Interface edits in a minibinder against a bacterial recombinase

The target is a bacterial recombinase, possibly a single domain of it: MKSRSPTKVETAWMAKLTELGCCVCWREYDVHTPTEIHHIDGKTKPEAHLKTIGLCYRHHREGVNNDRYVSRHPFKREFEKRYGTESSLLNWTRQQFE

The starting binder: SMEELLERIAAEGPEGRGFARSLRALYEEAGQEGLSAAELARLRRRAARSYAYFAQFEDEGPSRAEILGKEFADLLIRLIEAKEGQ

All structures and binding outcomes described here are computed, not measured.

Is the mutant with Ser50 to Ala, Gln56 to Val and Glu60 to Lys predicted to be a poorer binder than the starting design?

Result: No, it is predicted to be better, and it becomes the working design. Ala50 loses one hydrogen bond to target Tyr29 but keeps the one between their backbones. Val56 retains a backbone hydrogen bond to target Arg68 and adds packing against it. The charge reversal at position 60 moves a salt bridge from target Arg68 to target Glu62. Closer packing may help, but no single edit can be credited.

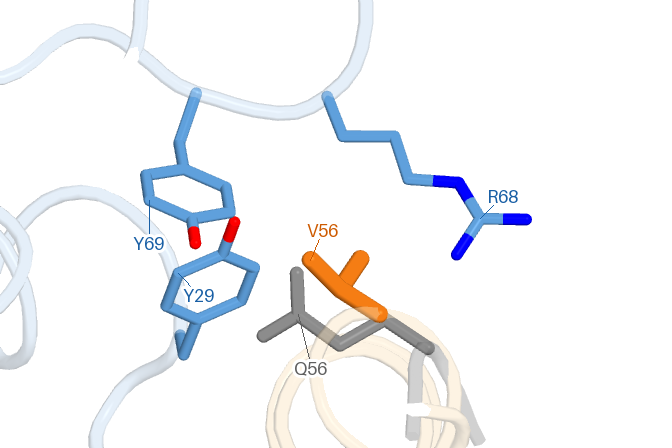
Gln56 to Val near target Tyr29, Arg68 and Tyr69, with the old side chain gray, the new one orange and target residues blue. Dashes in these pictures mark polar contacts in a single prediction; the discussion ignores those that don't recur across predictions.

If Gly18 to Ser, Ala50 to Arg and Lys60 to Glu are made, would you expect a stronger or weaker binder?

Result: Much weaker, by prediction. Ser18 hydrogen bonds to target His32. Arg50 gains a salt bridge with target Asp30 but loses the backbone bond to target Tyr29, and Glu60 gives up target Glu62. Binder Ser22 also loses its packing against target Trp26 and Val31, suggesting that the new contacts come at the cost of the overall fit.

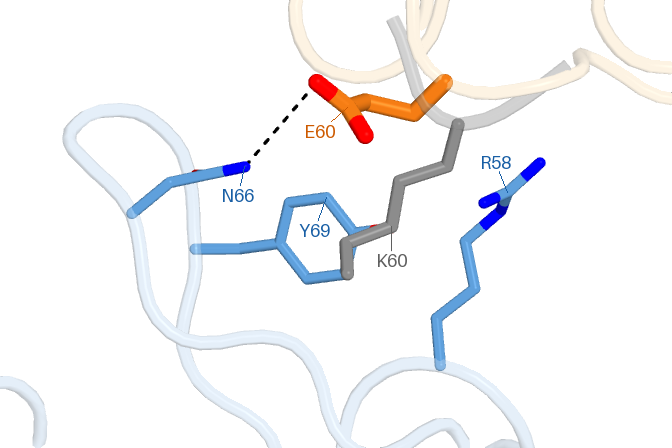
Lys60 to Glu near target Arg58, Asn66 and Tyr69, with the old binder laid onto the new pose.

Do Arg21 to Asn, Arg46 to Lys and Lys60 to Tyr give better predicted affinity than the working design has?

Result: No, far poorer predicted affinity. The original residues touch target Glu19 and His32 (Arg21), Asp30 (Arg46) and Glu62 (Lys60). Removing two positive charges near acidic residues may be costly, but the mutant cannot be placed reliably, so its contacts are unknown.

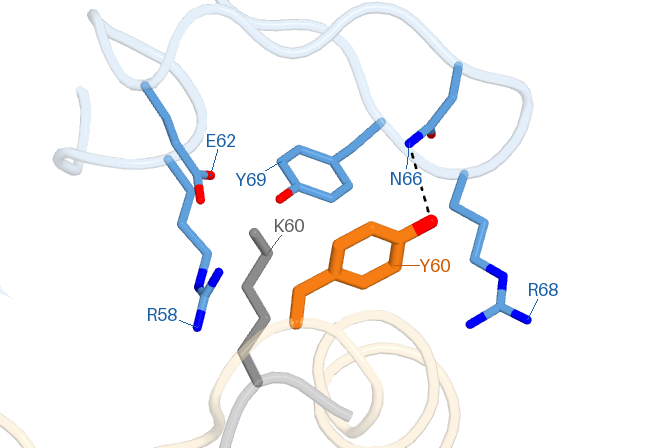
Lys60 to Tyr near target Glu62, Arg68 and Tyr69.

Where does the mutant with Leu26 to Tyr, Phe57 to Tyr and Glu66 to Leu land relative to the working design?

Result: Far below it in the predictions. Tyr26 hydrogen bonds to the backbone of target Asp30, and Tyr57 to target His59. Leu66, however, cannot replace the glutamate's salt bridge with target Arg58, which now pairs with binder Glu15, and binder Ala52 loses its packing against target Tyr29. These losses may outweigh the added hydrogen bonds.

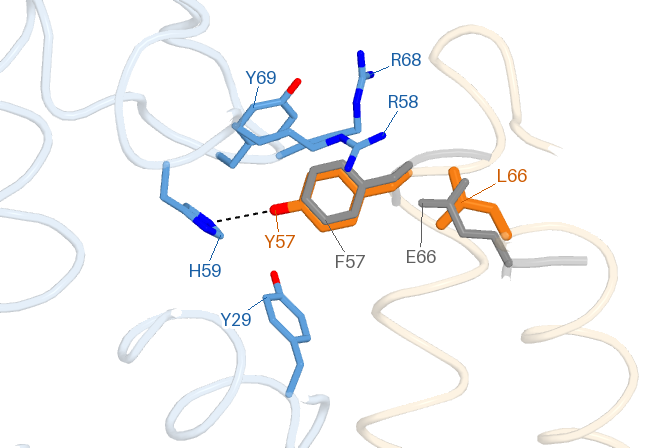
Phe57 to Tyr and Glu66 to Leu near target Arg58, His59 and Tyr69.

If the binder carried Gly18 to Tyr, Ser22 to Gln and Phe57 to Asn, would its modelled binding get stronger?

Result: No, modelled binding weakens sharply, and no trustworthy bound arrangement emerges. In the working design, small Ser22 nestles against target Trp26, Val31 and His32, while Phe57 lies against target Arg58 and Tyr69. Crowding in the binder's second helix and loss of the ring at position 57 are both plausible causes.

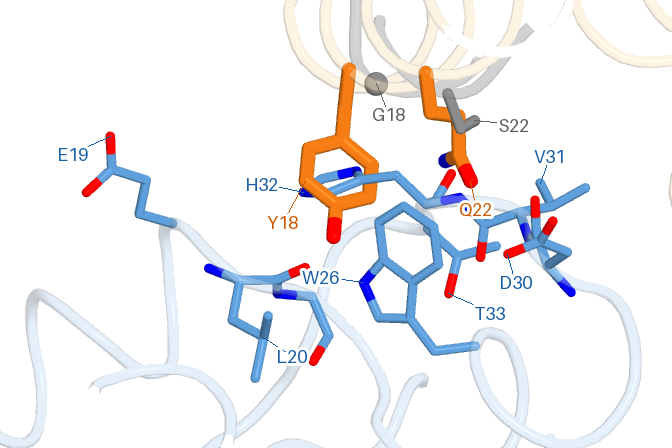
Ser22 to Gln and Gly18 to Tyr, laid onto the earlier pose, near target Trp26, Val31 and His32.

Does Gly18 to Ser alone weaken or strengthen predicted binding?

Result: Neither; predicted binding is about steady, and the edit is not kept. Glycine only grazes target His32, whereas serine hydrogen bonds to it and packs along target His32, Thr33 and Pro34. Elsewhere, binder Arg21 gains a salt bridge with target Glu19 while binder Arg46 loses its own with target Asp30, so gains and losses may cancel.

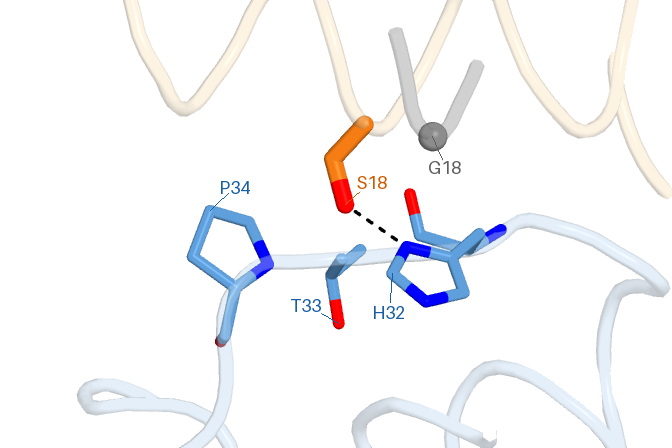
Gly18 to Ser beside target His32, Thr33 and Pro34.

Is the Glu66 to Asp mutant expected to be a poorer binder than the working design?

Result: Yes, it is expected to be poorer. Glu66, in the fourth helix, forms a salt bridge with target Arg58, while Asp66 makes no lasting contact here. The charge is unchanged, so the side chain, one carbon shorter, probably reaches its partner less easily.

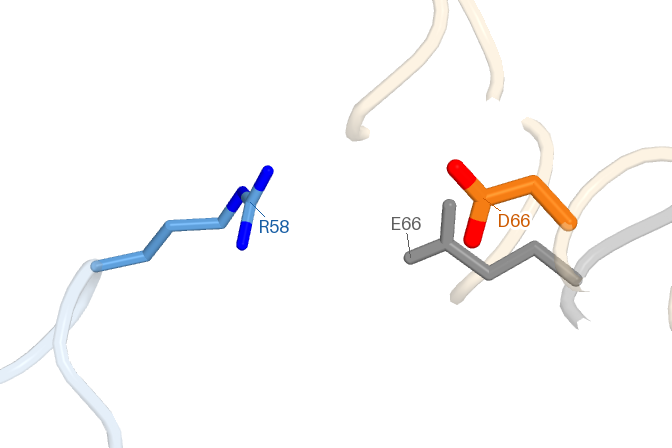
Glu66 to Asp with target Arg58.

With Arg21 to Ala, Ser22 to Ala and Gly61 to Ser, would you call the mutant a stronger or weaker binder?

Result: Far weaker in the prediction, with no dependable placement on the target. Arg21 and Ser22 hydrogen bond to the target backbone at Glu19 and His32, respectively, which an alanine side chain cannot do. Loop residue Gly61 has no stable contact to lose, though replacing it could restrict the loop's shape.

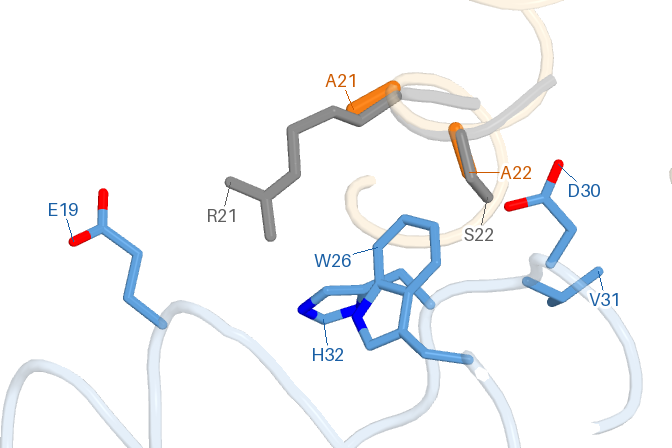
Ser22 to Ala and Arg21 to Ala, laid onto the earlier pose, near target Glu19, Trp26 and His32.

Does Glu15 to Trp give better computed affinity than the working design has?

Result: Yes, better computed affinity, and Trp15 joins the working design. In the second helix, Glu15 rests only against target Pro34, whereas the broad indole ring covers target Thr33, Pro34, Cys56 and Arg58. That extra packing probably explains the gain. Binder Tyr53 also gains a hydrogen bond to target Arg58, and binder Arg49 takes over from Arg46 in pairing with target Asp30.

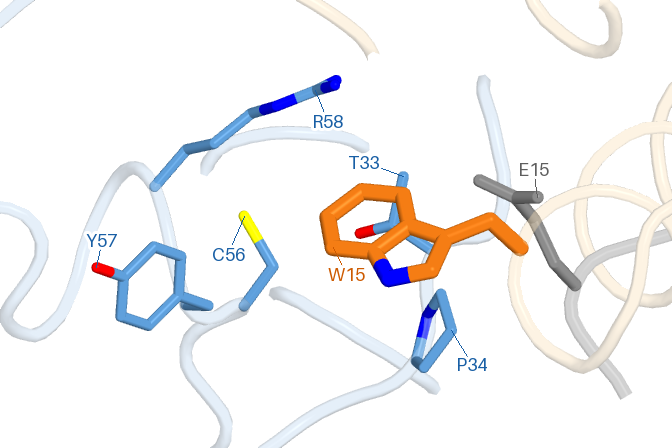
Glu15 to Trp near target Thr33, Pro34, Cys56 and Arg58.

Where do Arg21 to Asn, Arg46 to Asn and Val56 to Ile put the binder relative to the working design?

Result: Far below it in predicted binding. Ile56 extends its packing to target Tyr29 and Tyr69, and Asn46 still touches target Asp30. Short, neutral Asn21 loses the arginine's hold on target Glu19 and His32. That is the likeliest cause, although it is not tested alone.

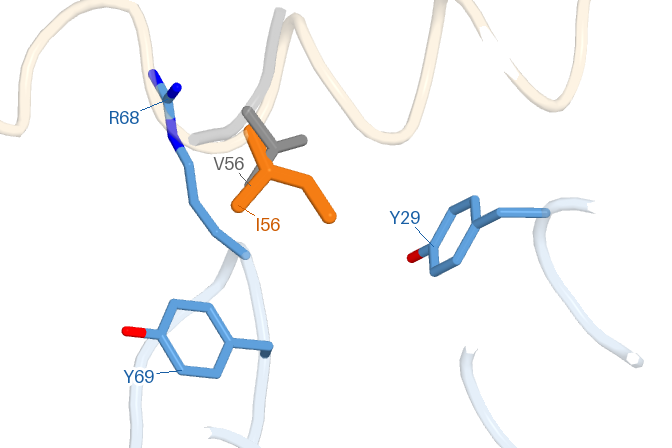
Val56 to Ile near target Tyr29, Arg68 and Tyr69.

If the binder carried Arg49 to Glu, would its predicted binding get stronger?

Result: No, it is predicted to weaken greatly. From the third helix, Arg49 hydrogen bonds to the backbone of target Arg27 and Glu28 and pairs with target Asp30. Glutamate still touches target Tyr29, but loses those bonds and brings a negative charge close to Asp30. Repulsion may unsettle the wider interface, since binder Trp15 and Ser22 both lose some packing.

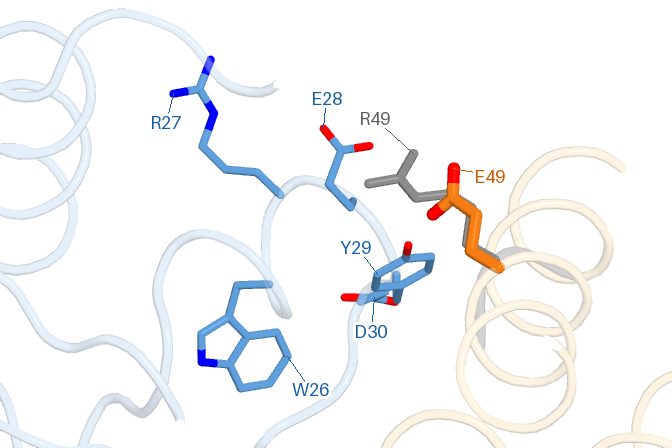
Arg49 to Glu near target Arg27, Glu28, Tyr29 and Asp30.

Do Ala50 to Gly, Asp59 to Gly and Glu66 to Gln weaken or strengthen modelled binding?

Result: They weaken it severely in the model, leaving the binder's position uncertain. The edits remove the charges that pair Asp59 with target Arg68 and Glu66 with target Arg58. Glycine may also loosen the helix where Ala50 bonds to the backbone of target Tyr29.

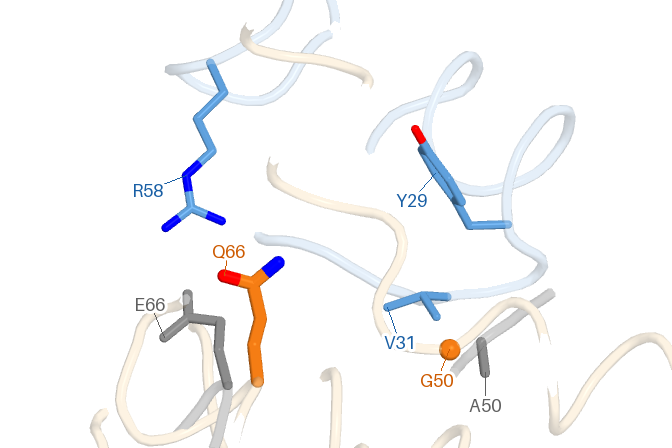
Ala50 to Gly and Glu66 to Gln, laid onto the earlier pose, near target Tyr29, Val31 and Arg58.

Is the mutant with Pro14 to Ile, Ala52 to Gly and Ala55 to Gly predicted to be a poorer binder than the working design?

Result: Yes, a poorer one by prediction. Ile14 meets target Pro34 more fully than proline does, but Gly52 hardly reaches target Tyr29, and binder Trp15 and Tyr53 lose contacts with target Arg58. Position 55 has no persistent contact either way. Two flexible glycines may destabilize the third helix.

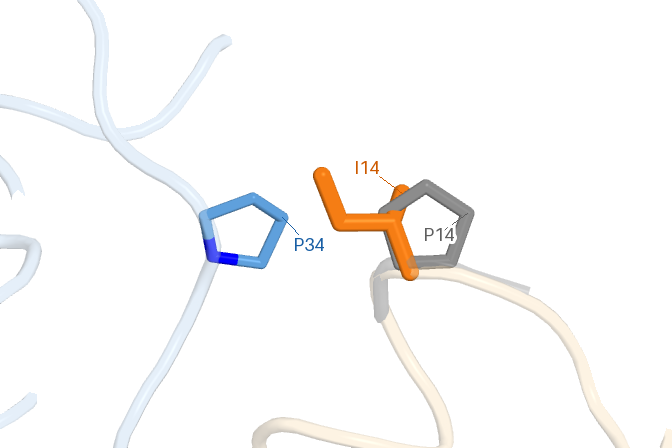
Pro14 to Ile beside target Pro34.

If Met2 to Lys, Gly18 to Ser and Glu71 to Arg are made, would you expect a stronger or weaker binder?

Result: Stronger in the prediction, and all three edits enter the working design. Ser18 again hydrogen bonds to target His32 and packs against it, Thr33 and Pro34. Positions 2 and 71 make no regular contact with the target before or after. Ser18 alone makes little difference in the earlier design lacking Trp15, so the contacts do not settle why this combination helps.

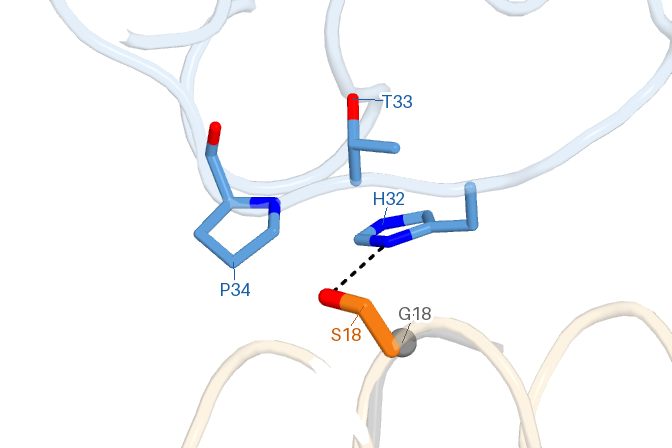
Gly18 to Ser with target His32, Thr33 and Pro34.

Do Ala50 to Leu, Phe57 to Arg and Asp59 to Asn give better predicted affinity than the working design has?

Result: No, far poorer predicted affinity, and how the mutant would sit on the target is unclear. Leucine may be too bulky where Ala50 meets the backbone of target Tyr29. Arg57 replaces a ring lying against target Arg58 and Tyr69 with a positive charge that could repel Arg58, and neutral Asn59 cannot keep the salt bridge to target Arg68. Any of these may contribute.

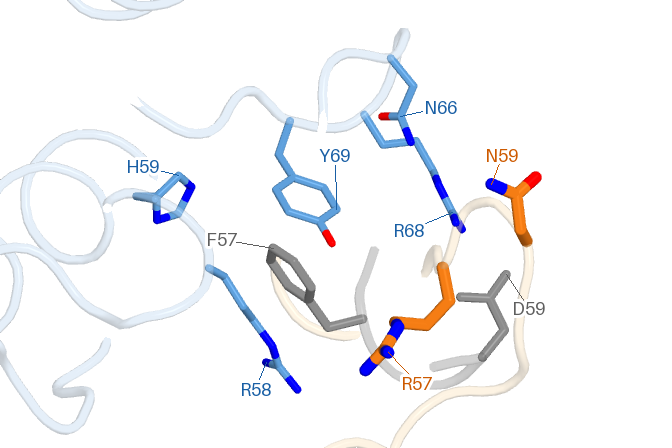
Phe57 to Arg and Asp59 to Asn, laid onto the earlier pose, near target Arg58, Arg68 and Tyr69.

Where does the mutant with Tyr53 to Leu, Asp59 to Gln and Glu66 to Asp land relative to the working design?

Result: Below it in predicted binding. Leu53 still packs against target Tyr29 and Val31 but has no hydroxyl to bond with target Arg58. Gln59 replaces a salt bridge to target Arg68 with a hydrogen bond and packing. Asp66 does pair with target Arg58 this time, but it is unfavorable alone in an earlier design, so all three edits may play a part.

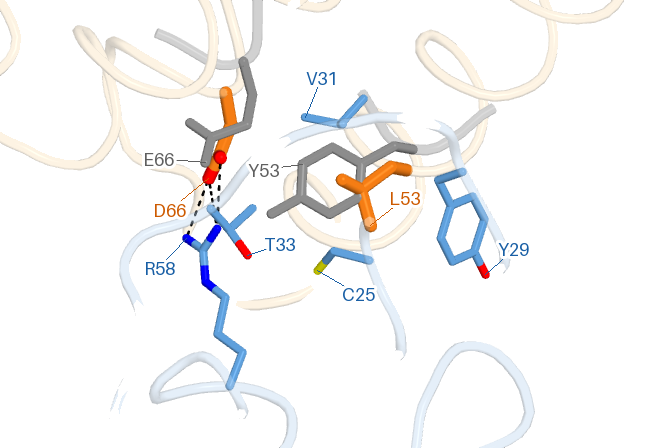
Tyr53 to Leu and Glu66 to Asp near target Tyr29, Val31 and Arg58.

The best design overall carries Met2 to Lys, Glu15 to Trp, Gly18 to Ser, Ser50 to Ala, Gln56 to Val, Glu60 to Lys and Glu71 to Arg. It is predicted to bind far better than the starting design, and its interface is modelled with confidence.

Its sequence: SKEELLERIAAEGPWGRSFARSLRALYEEAGQEGLSAAELARLRRRAARAYAYFAVFEDKGPSRAEILGKRFADLLIRLIEAKEGQ

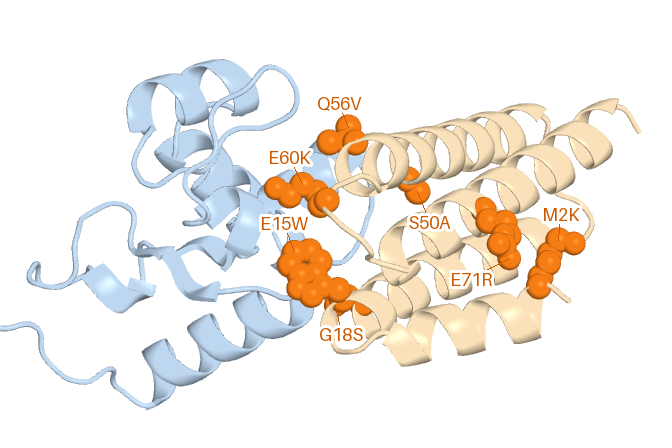
The whole final complex, with the target pale blue, the binder pale orange and the side chains that differ from the start as orange spheres.

The predictions favor a binder whose second and third helices grip the target from Tyr29 to Pro34. In the second helix, that means a broad aromatic ring at position 15, small residues able to hydrogen bond to target His32 at 18 and 22, and arginine at 21 reaching target Glu19. In the third, it means arginine at 49 facing target Asp30, alanines at 50 and 52 beside target Tyr29, valine at 56 against target Arg68, and tyrosine at 53 and phenylalanine at 57 meeting target Arg58. Complementary charges complete the interface, with binder Asp59, Lys60 and Glu66 pairing with target Arg68, Glu62 and Arg58, respectively.

Single edits give the clearest predictions: use tryptophan at 15, avoid a negative charge at 49, and keep the longer acidic side chain at 66. Less certainly, because the edits come in groups, the predictions also disfavor bulk at 18, 22 or 50, short neutral residues at 21, glycines in the third helix, loss of the ring at 57 and loss of the charge at 59.